User: The target is a bacterial YciI family protein: MYLIDISIKSSDLSEAEQAKQLDAHRAWFAKYFQQGNFLLLGPYLDKARAGVIIAQADSREQLEQILAEDIYYPDLADYQIREFKAAMVAENIQQFQGA

The starting binder is a nanobody, numbered sequentially along its chain: EVQLVESGGGLVQPGGSLRLSCAASGFDFSVYGMSWVRQAPGKGLEWIGRIFIFGETYYNPSLKSLVTISRDNSKNTLYLQMNSLRAEDTATYYCARGDDFGFIPPRGDLDGLDYWGQGTTVTVSS

Backbone model:
């Protein structure tokens, strides 16, 4: 499994253009959530324009292909990726959607 | 320009039902979570509930049996169905857009709501 830390960089684009980029970004993570690659995601509460994704992919290469579809990839956001093993998963995790 | 316009408010008798609408424009409605919030005369804001981009809903526990939130992405419209209305449900009702990827509910202080409509007034009176 992968932890993905995303921080969107400052931009000189107009407010309207930045909003269109953010809408495309939202469509991107919604797509891969529906496909089962993104398992848990959301924005940070203490950092603007930044968020975390818990992801599953068949390989790091597949994950990079998924990231390449994001409007901010490769240089308009910072992507910090760490691979990890899910040693423990709580049965009640879905109760915390929106927490 | 982001715009949210509520409608469907008015006078209703106790025990009655009412459906409010919120017309959204100026953004891609389908990728934002939406909330309903109300403010009774002379009172603070009270969060009613939220609907996520895939249709999942969360409600204020005190209102859960009285309200239903839905959305129609083809019409860019958010709905609030209210049933068994009481005098204490007299308020101005606002729709609001989430700025946090559409799936974090307010934490009682209404965090994560970046654009608000002007509101529609509901009066529950005999």
């Amino acid at each position: 499994m992968y932890l993905i830390d995303i921080s969107i960089k400052s931009s000189d684009l107009s407010e309207a253009e930045q909003a269109k980029q953010l809408d495309a970004h939202r469509a991107w993570f919604a797509k891969y959530f529906q496909q089962g690659n993104f398992l848990l995601l959301g924005p940070y509460l203490d950092k603007a324009r930044a968020g975390v994704i818990i992801a599953q992919a068949d390989s790091r290469e597949q994950l990079e292909q998924i990231l390449a579809e994001d409007i901010y990839y490769p240089d308009l956001a910072d992507y910090q990726i760490r691979e990890f093993k899910a040693a423990m998963v709580a049965e009640n995790i879905q109760q915390f959607q929106g927490a | 320009e982001v715009q949210l316009v509520e409608s469907g408010g008015g006078l209703v008798q106790p025990g009655g039902s009412l459906r409010l609408s919120c017309a959204a424009s100026g953004f891609d409605f389908s990728v934002y979570g939406m909330s309903w919030v109300r403010q009774a005369p002379g009172k603070g804001l009270e969060w009613i509930g939220r609907i996520f981009i895939f249709g999942e809903t969360y409600y204020n526990p005190s209102l859960k049996s009285l309200v239903t939130i839905s959305r129609d992405n083809s019409k860019n419209t958010l709905y609030l169905q209210m049933n068994s209305l009481r005098a204490e449900d007299t308020a101005t009702y606002y729709c609001a857009r989430g700025d946090d990827f559409g799936f974090i509910p307010p934490r009682g202080d209404l965090d994560g709501l970046d654009y608000w409509g002007q509101g529609t007034t509901v009066t529950v009176s005999s």

Every structure and every effect on binding here is computed, not measured.

The first step is D100L in the binder's CDR3, where Asp100 only grazes the target's Arg26 and Pro43. What happens?

Advisor: The predicted effect is negative, so the starting design stays. The variant cannot be placed reliably on the target, which leaves the cause unclear.

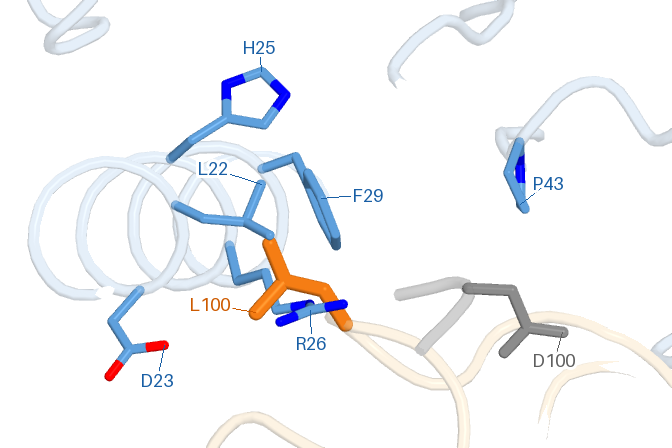
D100L laid onto the earlier pose, with the old side chain gray, the new one orange and target residues, including Arg26 and Pro43, blue. Here and below, any dashes link polar atoms that lie close in one sampled model; the discussion ignores those that don't recur across predictions.

User: Next door, the binder's Phe101 rests against target Arg26 and Phe29. What does F101S do?

Advisor: It ranks lower. No dependable pose emerges, but a small polar serine probably cannot replace the ring's packing against this target helix.

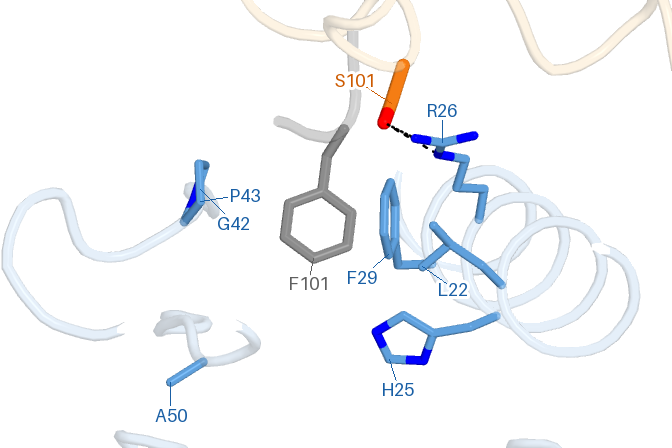
F101S beside target Arg26 and Phe29.

User: And D100V, replacing the aspartate that skims target Arg26 and Pro43?

Advisor: Predicted affinity decreases, and the binding geometry is again uncertain. Both hydrophobic replacements lose ground, so aspartate's charge or its influence on loop shape may matter.

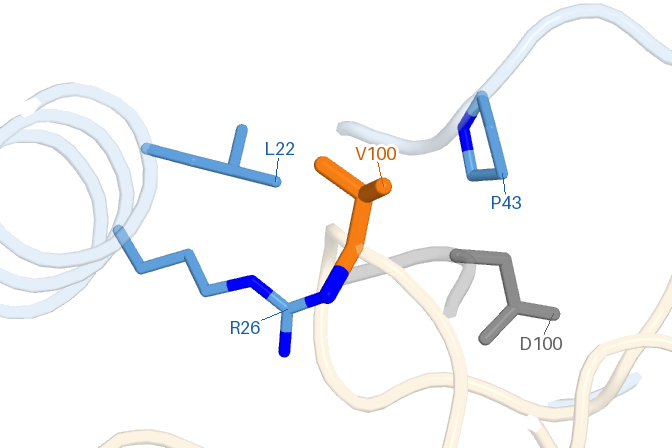
D100V with target Leu22, Arg26 and Pro43.

User: What if F101L puts leucine where the ring meets target Arg26 and Phe29?

Advisor: It ranks about the same, and Phe101 stays. Leucine keeps both contacts, although the binder shifts and its Phe103 leaves target Pro43. A sizeable hydrophobic side chain seems sufficient here.

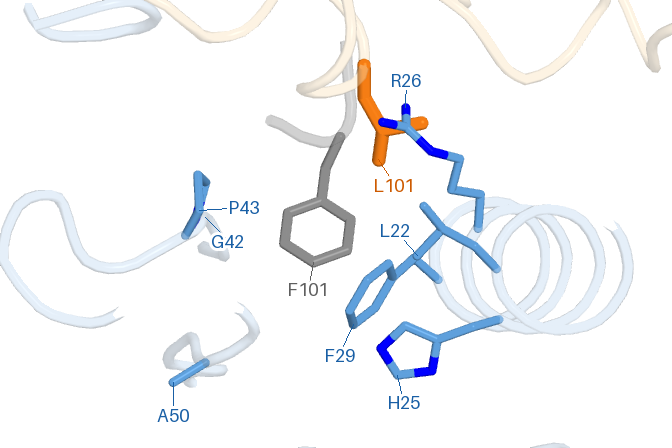
F101L near target Arg26, Phe29 and Pro43.

User: In CDR1, Val31 lies against the target's Arg26 and Ala27. How does V31L fare?

Advisor: It ranks higher and becomes the best design so far. Leucine holds both contacts and also reaches target Asp23. Covering another turn of the helix plausibly outweighs the lost contact between binder Phe103 and target Pro43.

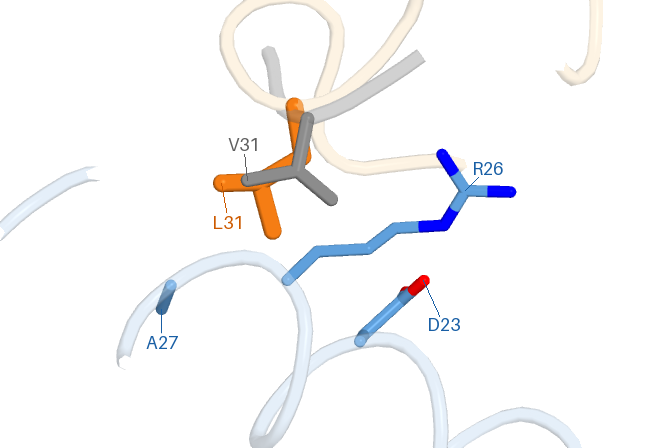
V31L with target Asp23, Arg26 and Ala27.

User: With Leu31 in place, what about P106A? This CDR3 proline brushes target Pro43 and Leu45.

Advisor: Predicted affinity increases greatly, and the substitution is kept. Alanine itself only grazes Leu45, but new contacts form elsewhere: binder Tyr58 with target Gly98, binder Phe101 with target Gly42, and binder Pro105 with target Ala48. Removing proline's backbone constraint may let the loop settle more closely.

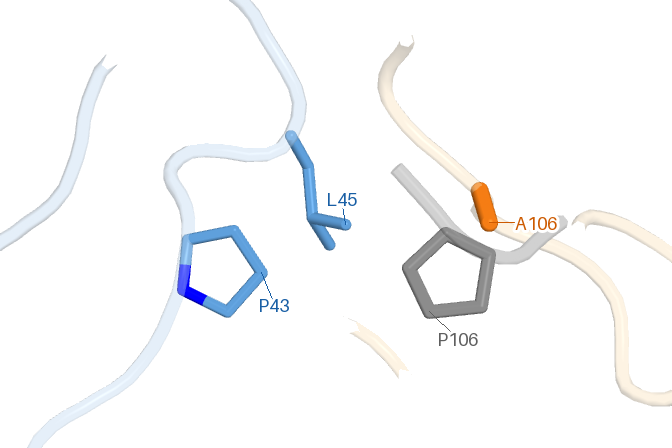
P106A near target Pro43 and Leu45.

User: In the V31L+P106A design, Phe101 contacts target Phe29, Leu41, Gly42 and Pro43. What does F101I do?

Advisor: It ranks worse and is dropped. Isoleucine touches target Arg26, Phe29 and Leu41 but misses Gly42 and Pro43. Binder Phe103 gains contacts with target Ile6 and Phe29, apparently without compensating. A side chain that branches next to the backbone may fit this site poorly.

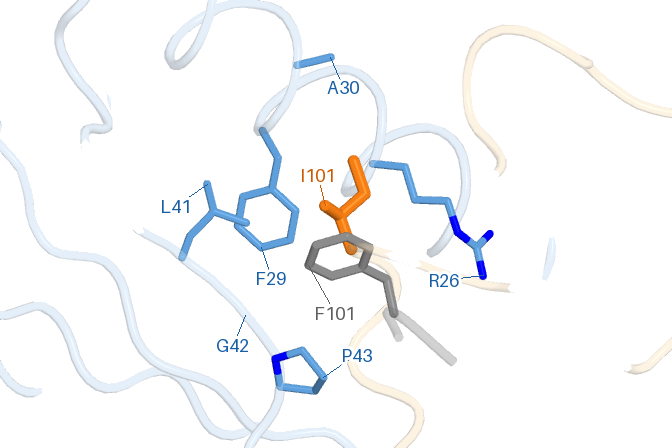
F101I among target Phe29, Leu41, Gly42 and Pro43.

User: The binder's Gly102 makes faint contact with target Leu22 and Arg26. What comes of G102Y?

Advisor: The variant is expected to be a much weaker binder. Tyrosine lies against target Leu22 and Arg49, but the pose moves and binder Phe103 loses target Ile8. The loop probably needs glycine's small size or flexibility to seat the neighboring rings.

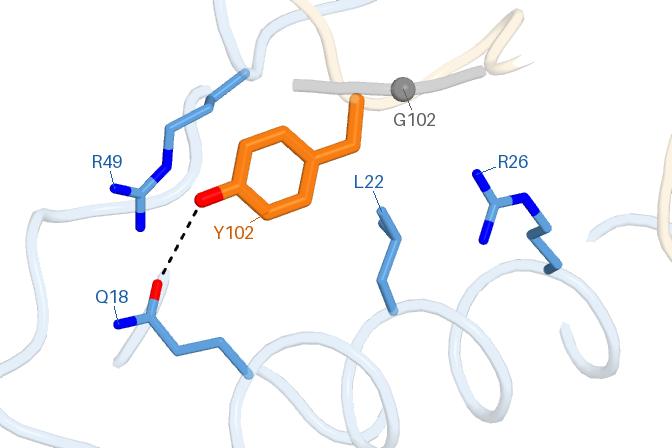
G102Y with target Gln18, Leu22, Arg26 and Arg49.

User: In CDR2, Phe54 covers the target's Ala30, Phe33 and Gln34. How about F54K?

Advisor: The predicted effect is strongly negative. There is no trustworthy pose to inspect, but a charged lysine is likely a poor match for the nonpolar helix surface around Ala30 and Phe33.

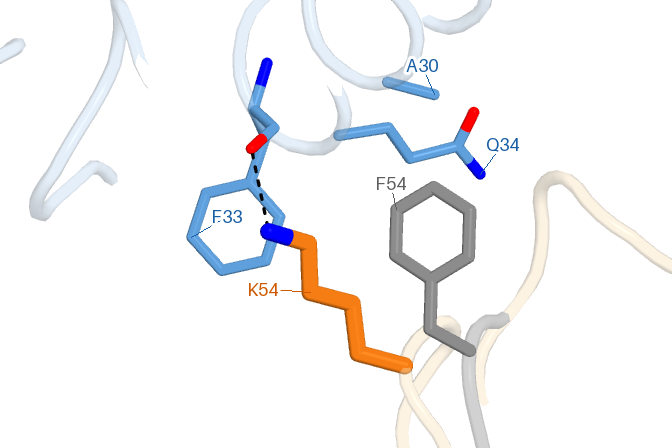
F54K beside target Ala30, Phe33 and Gln34.

User: The next step is F101V, again replacing the ring that lies across target Phe29 and Leu41 to Pro43. How does it compare?

Advisor: It ranks lower than the best design so far. Valine meets the target helix at Arg26 and Phe29 but loses the strand contacts. It branches early like isoleucine and is shorter, so it probably cannot span the site.

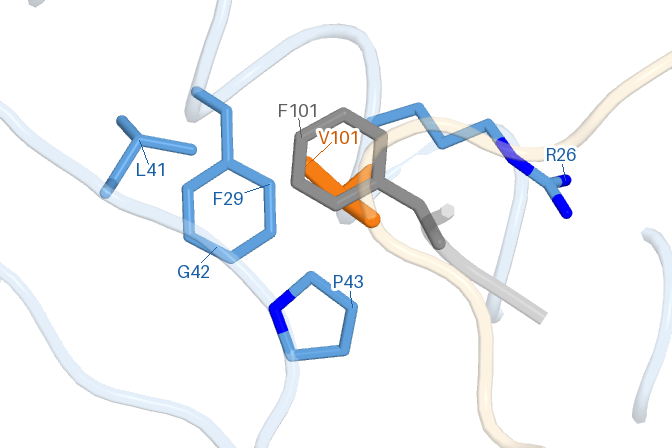
F101V with target Arg26, Phe29, Leu41 and Pro43.

User: What does F54P do where phenylalanine meets target Ala30, Phe33 and Gln34?

Advisor: Predicted affinity decreases sharply. Proline retains only Phe33, and farther away binder Tyr32 stops packing against target Asp23. Proline likely covers too little of the helix and may also distort CDR2.

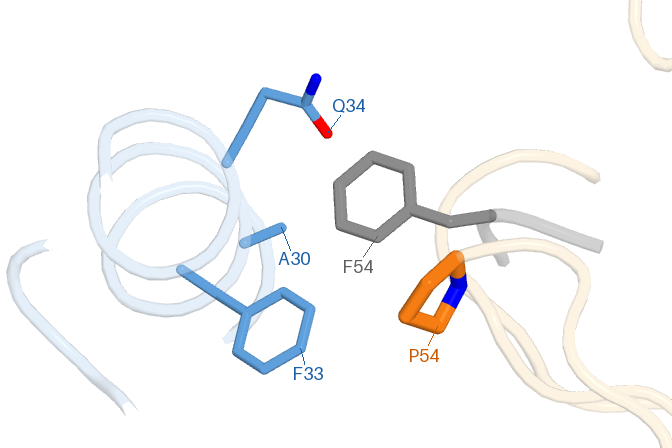
F54P near target Ala30, Phe33 and Gln34.

User: Also in CDR2, Phe52 leans on Gln97 and Gly98 in the target's C-terminal tail. What about F52I?

Advisor: That ranks far worse. Isoleucine hardly reaches Gln97, and binder Glu56 loses its packing there, although binder Tyr58 gains a hydrogen bond to that glutamine. A broad, flat ring seems to give the tail a surface that isoleucine cannot.

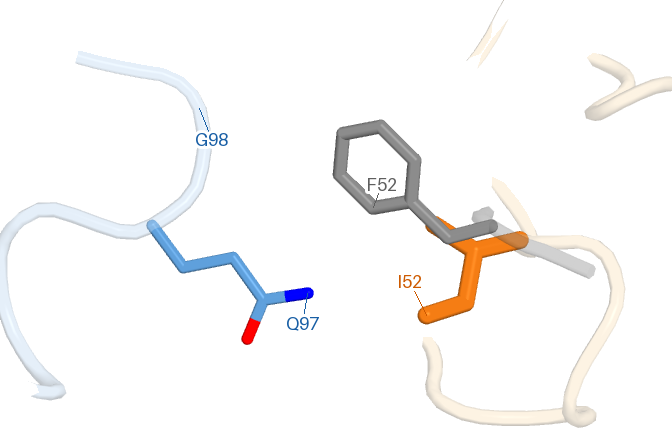
F52I with target Gln97 and Gly98.

User: And F101K, at the ring touching target Phe29, Leu41, Gly42 and Pro43?

Advisor: It ranks much lower, with no reliable placement on the target. Lysine has the length, but burying its charge in this largely nonpolar site is probably costly.

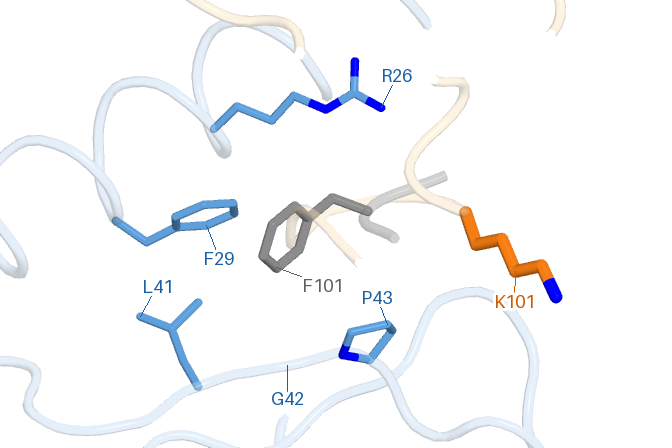
F101K among target Arg26, Phe29, Leu41 and Pro43.

User: The binder's Ala106 has only a glancing contact with target Leu45. What happens with A106Y?

Advisor: A much weaker binder is expected. Despite its size, tyrosine merely skims target Pro43 and Leu45, while the backbone hydrogen bond between binder Phe103 and target Arg49 disappears. Alanine outranks both proline and tyrosine, suggesting that a small, unconstrained residue here helps the rest of CDR3 fit.

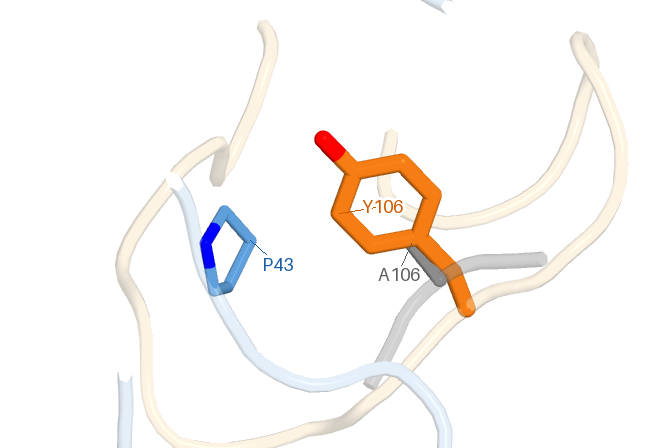
A106Y beside target Pro43.

User: Tyr58 in CDR2 sits against target Gly98. How does Y58N do?

Advisor: The predicted effect is positive, making V31L+Y58N+P106A the best design so far. Asparagine hydrogen-bonds to the backbone of target Gln97, and a short polar side chain plausibly suits that tail.

At target Arg26, a hydrogen bond from binder Tyr32 appears and one from the Leu31 backbone goes, while binder Asp100 loses target Pro43. The same changes accompany F101I, F101V and F52I, so they are unlikely to explain the gain.

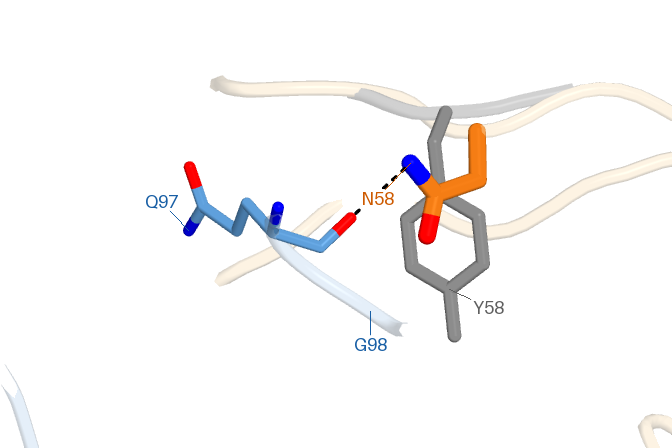
Y58N with target Gln97 and Gly98.

User: On this background, Phe101 still contacts target Phe29 and Leu41 to Pro43. What does F101L do now?

Advisor: Predicted affinity is essentially unchanged, so phenylalanine stays. Leucine contacts target Arg26 and Phe29, while binder Phe103 gives up target Leu22 and picks up Ile6, Phe29 and Gly42. That neighbor may cover what leucine vacates, and leucine's more distant branch point may fit better than that of isoleucine or valine.

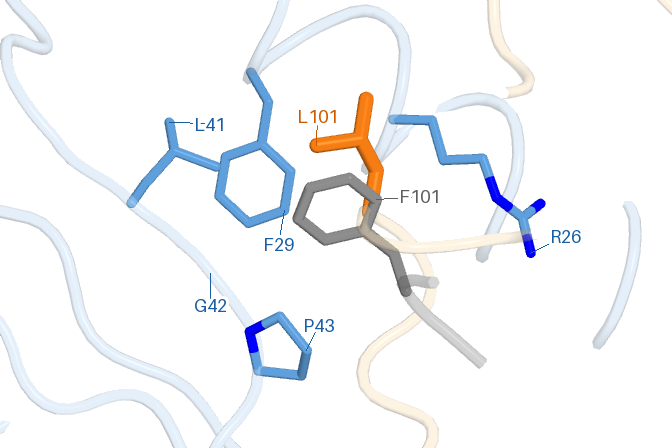
F101L among target Arg26, Phe29, Gly42 and Pro43.

User: The binder's Leu31 spans target Asp23, Arg26 and Ala27. What about L31T?

Advisor: It ranks far lower. Threonine keeps only a marginal contact with Arg26. Together with the valine comparison, this suggests that nonpolar reach along the helix matters.

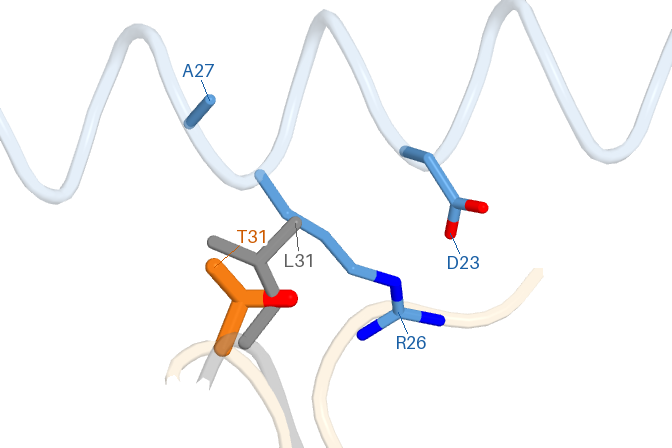
L31T beside target Asp23, Arg26 and Ala27.

User: Which design is best overall?

Advisor: V31L+Y58N+P106A ranks far better than the start and has a confidently predicted interface. Its sequence is: EVQLVESGGGLVQPGGSLRLSCAASGFDFSLYGMSWVRQAPGKGLEWIGRIFIFGETNYNPSLKSLVTISRDNSKNTLYLQMNSLRAEDTATYYCARGDDFGFIPARGDLDGLDYWGQGTTVTVSS

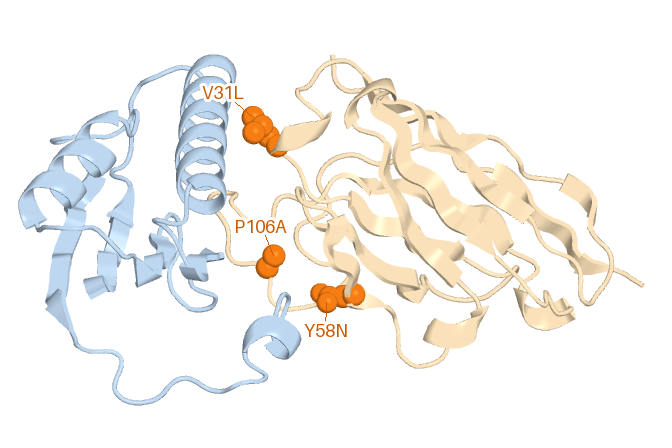
The final complex, with the target pale blue, the binder pale orange and the side chains changed by V31L+Y58N+P106A as orange spheres.

User: What does this target want from a binder?

Advisor: The predictions favor broad nonpolar coverage of the target helix from Asp23 to Gln34, through leucine at binder position 31 and phenylalanine at 54. Position 101 takes phenylalanine, which bridges to the strand at target Leu41 to Pro43, or leucine about equally well. At the target's tail, they favor a ring at binder position 52 and asparagine at 58 to bond with the backbone.

In CDR3, they favor small residues at 102 and 106, probably so that binder Phe103 can nestle against target Ile8, Leu22 and Arg49. The modelled interface also has binder Tyr32 hydrogen-bonding to target Asp23 and Arg26, and binder Asp99 forming a salt bridge with that arginine, though no substitution tests positions 32, 99 or 103.

The predictions disfavor lysine at 54 or 101, small or early-branching side chains at 31 and 101, isoleucine at 52, proline at 54 or 106, bulk at 102 or 106, and hydrophobic replacements for the binder's Asp100.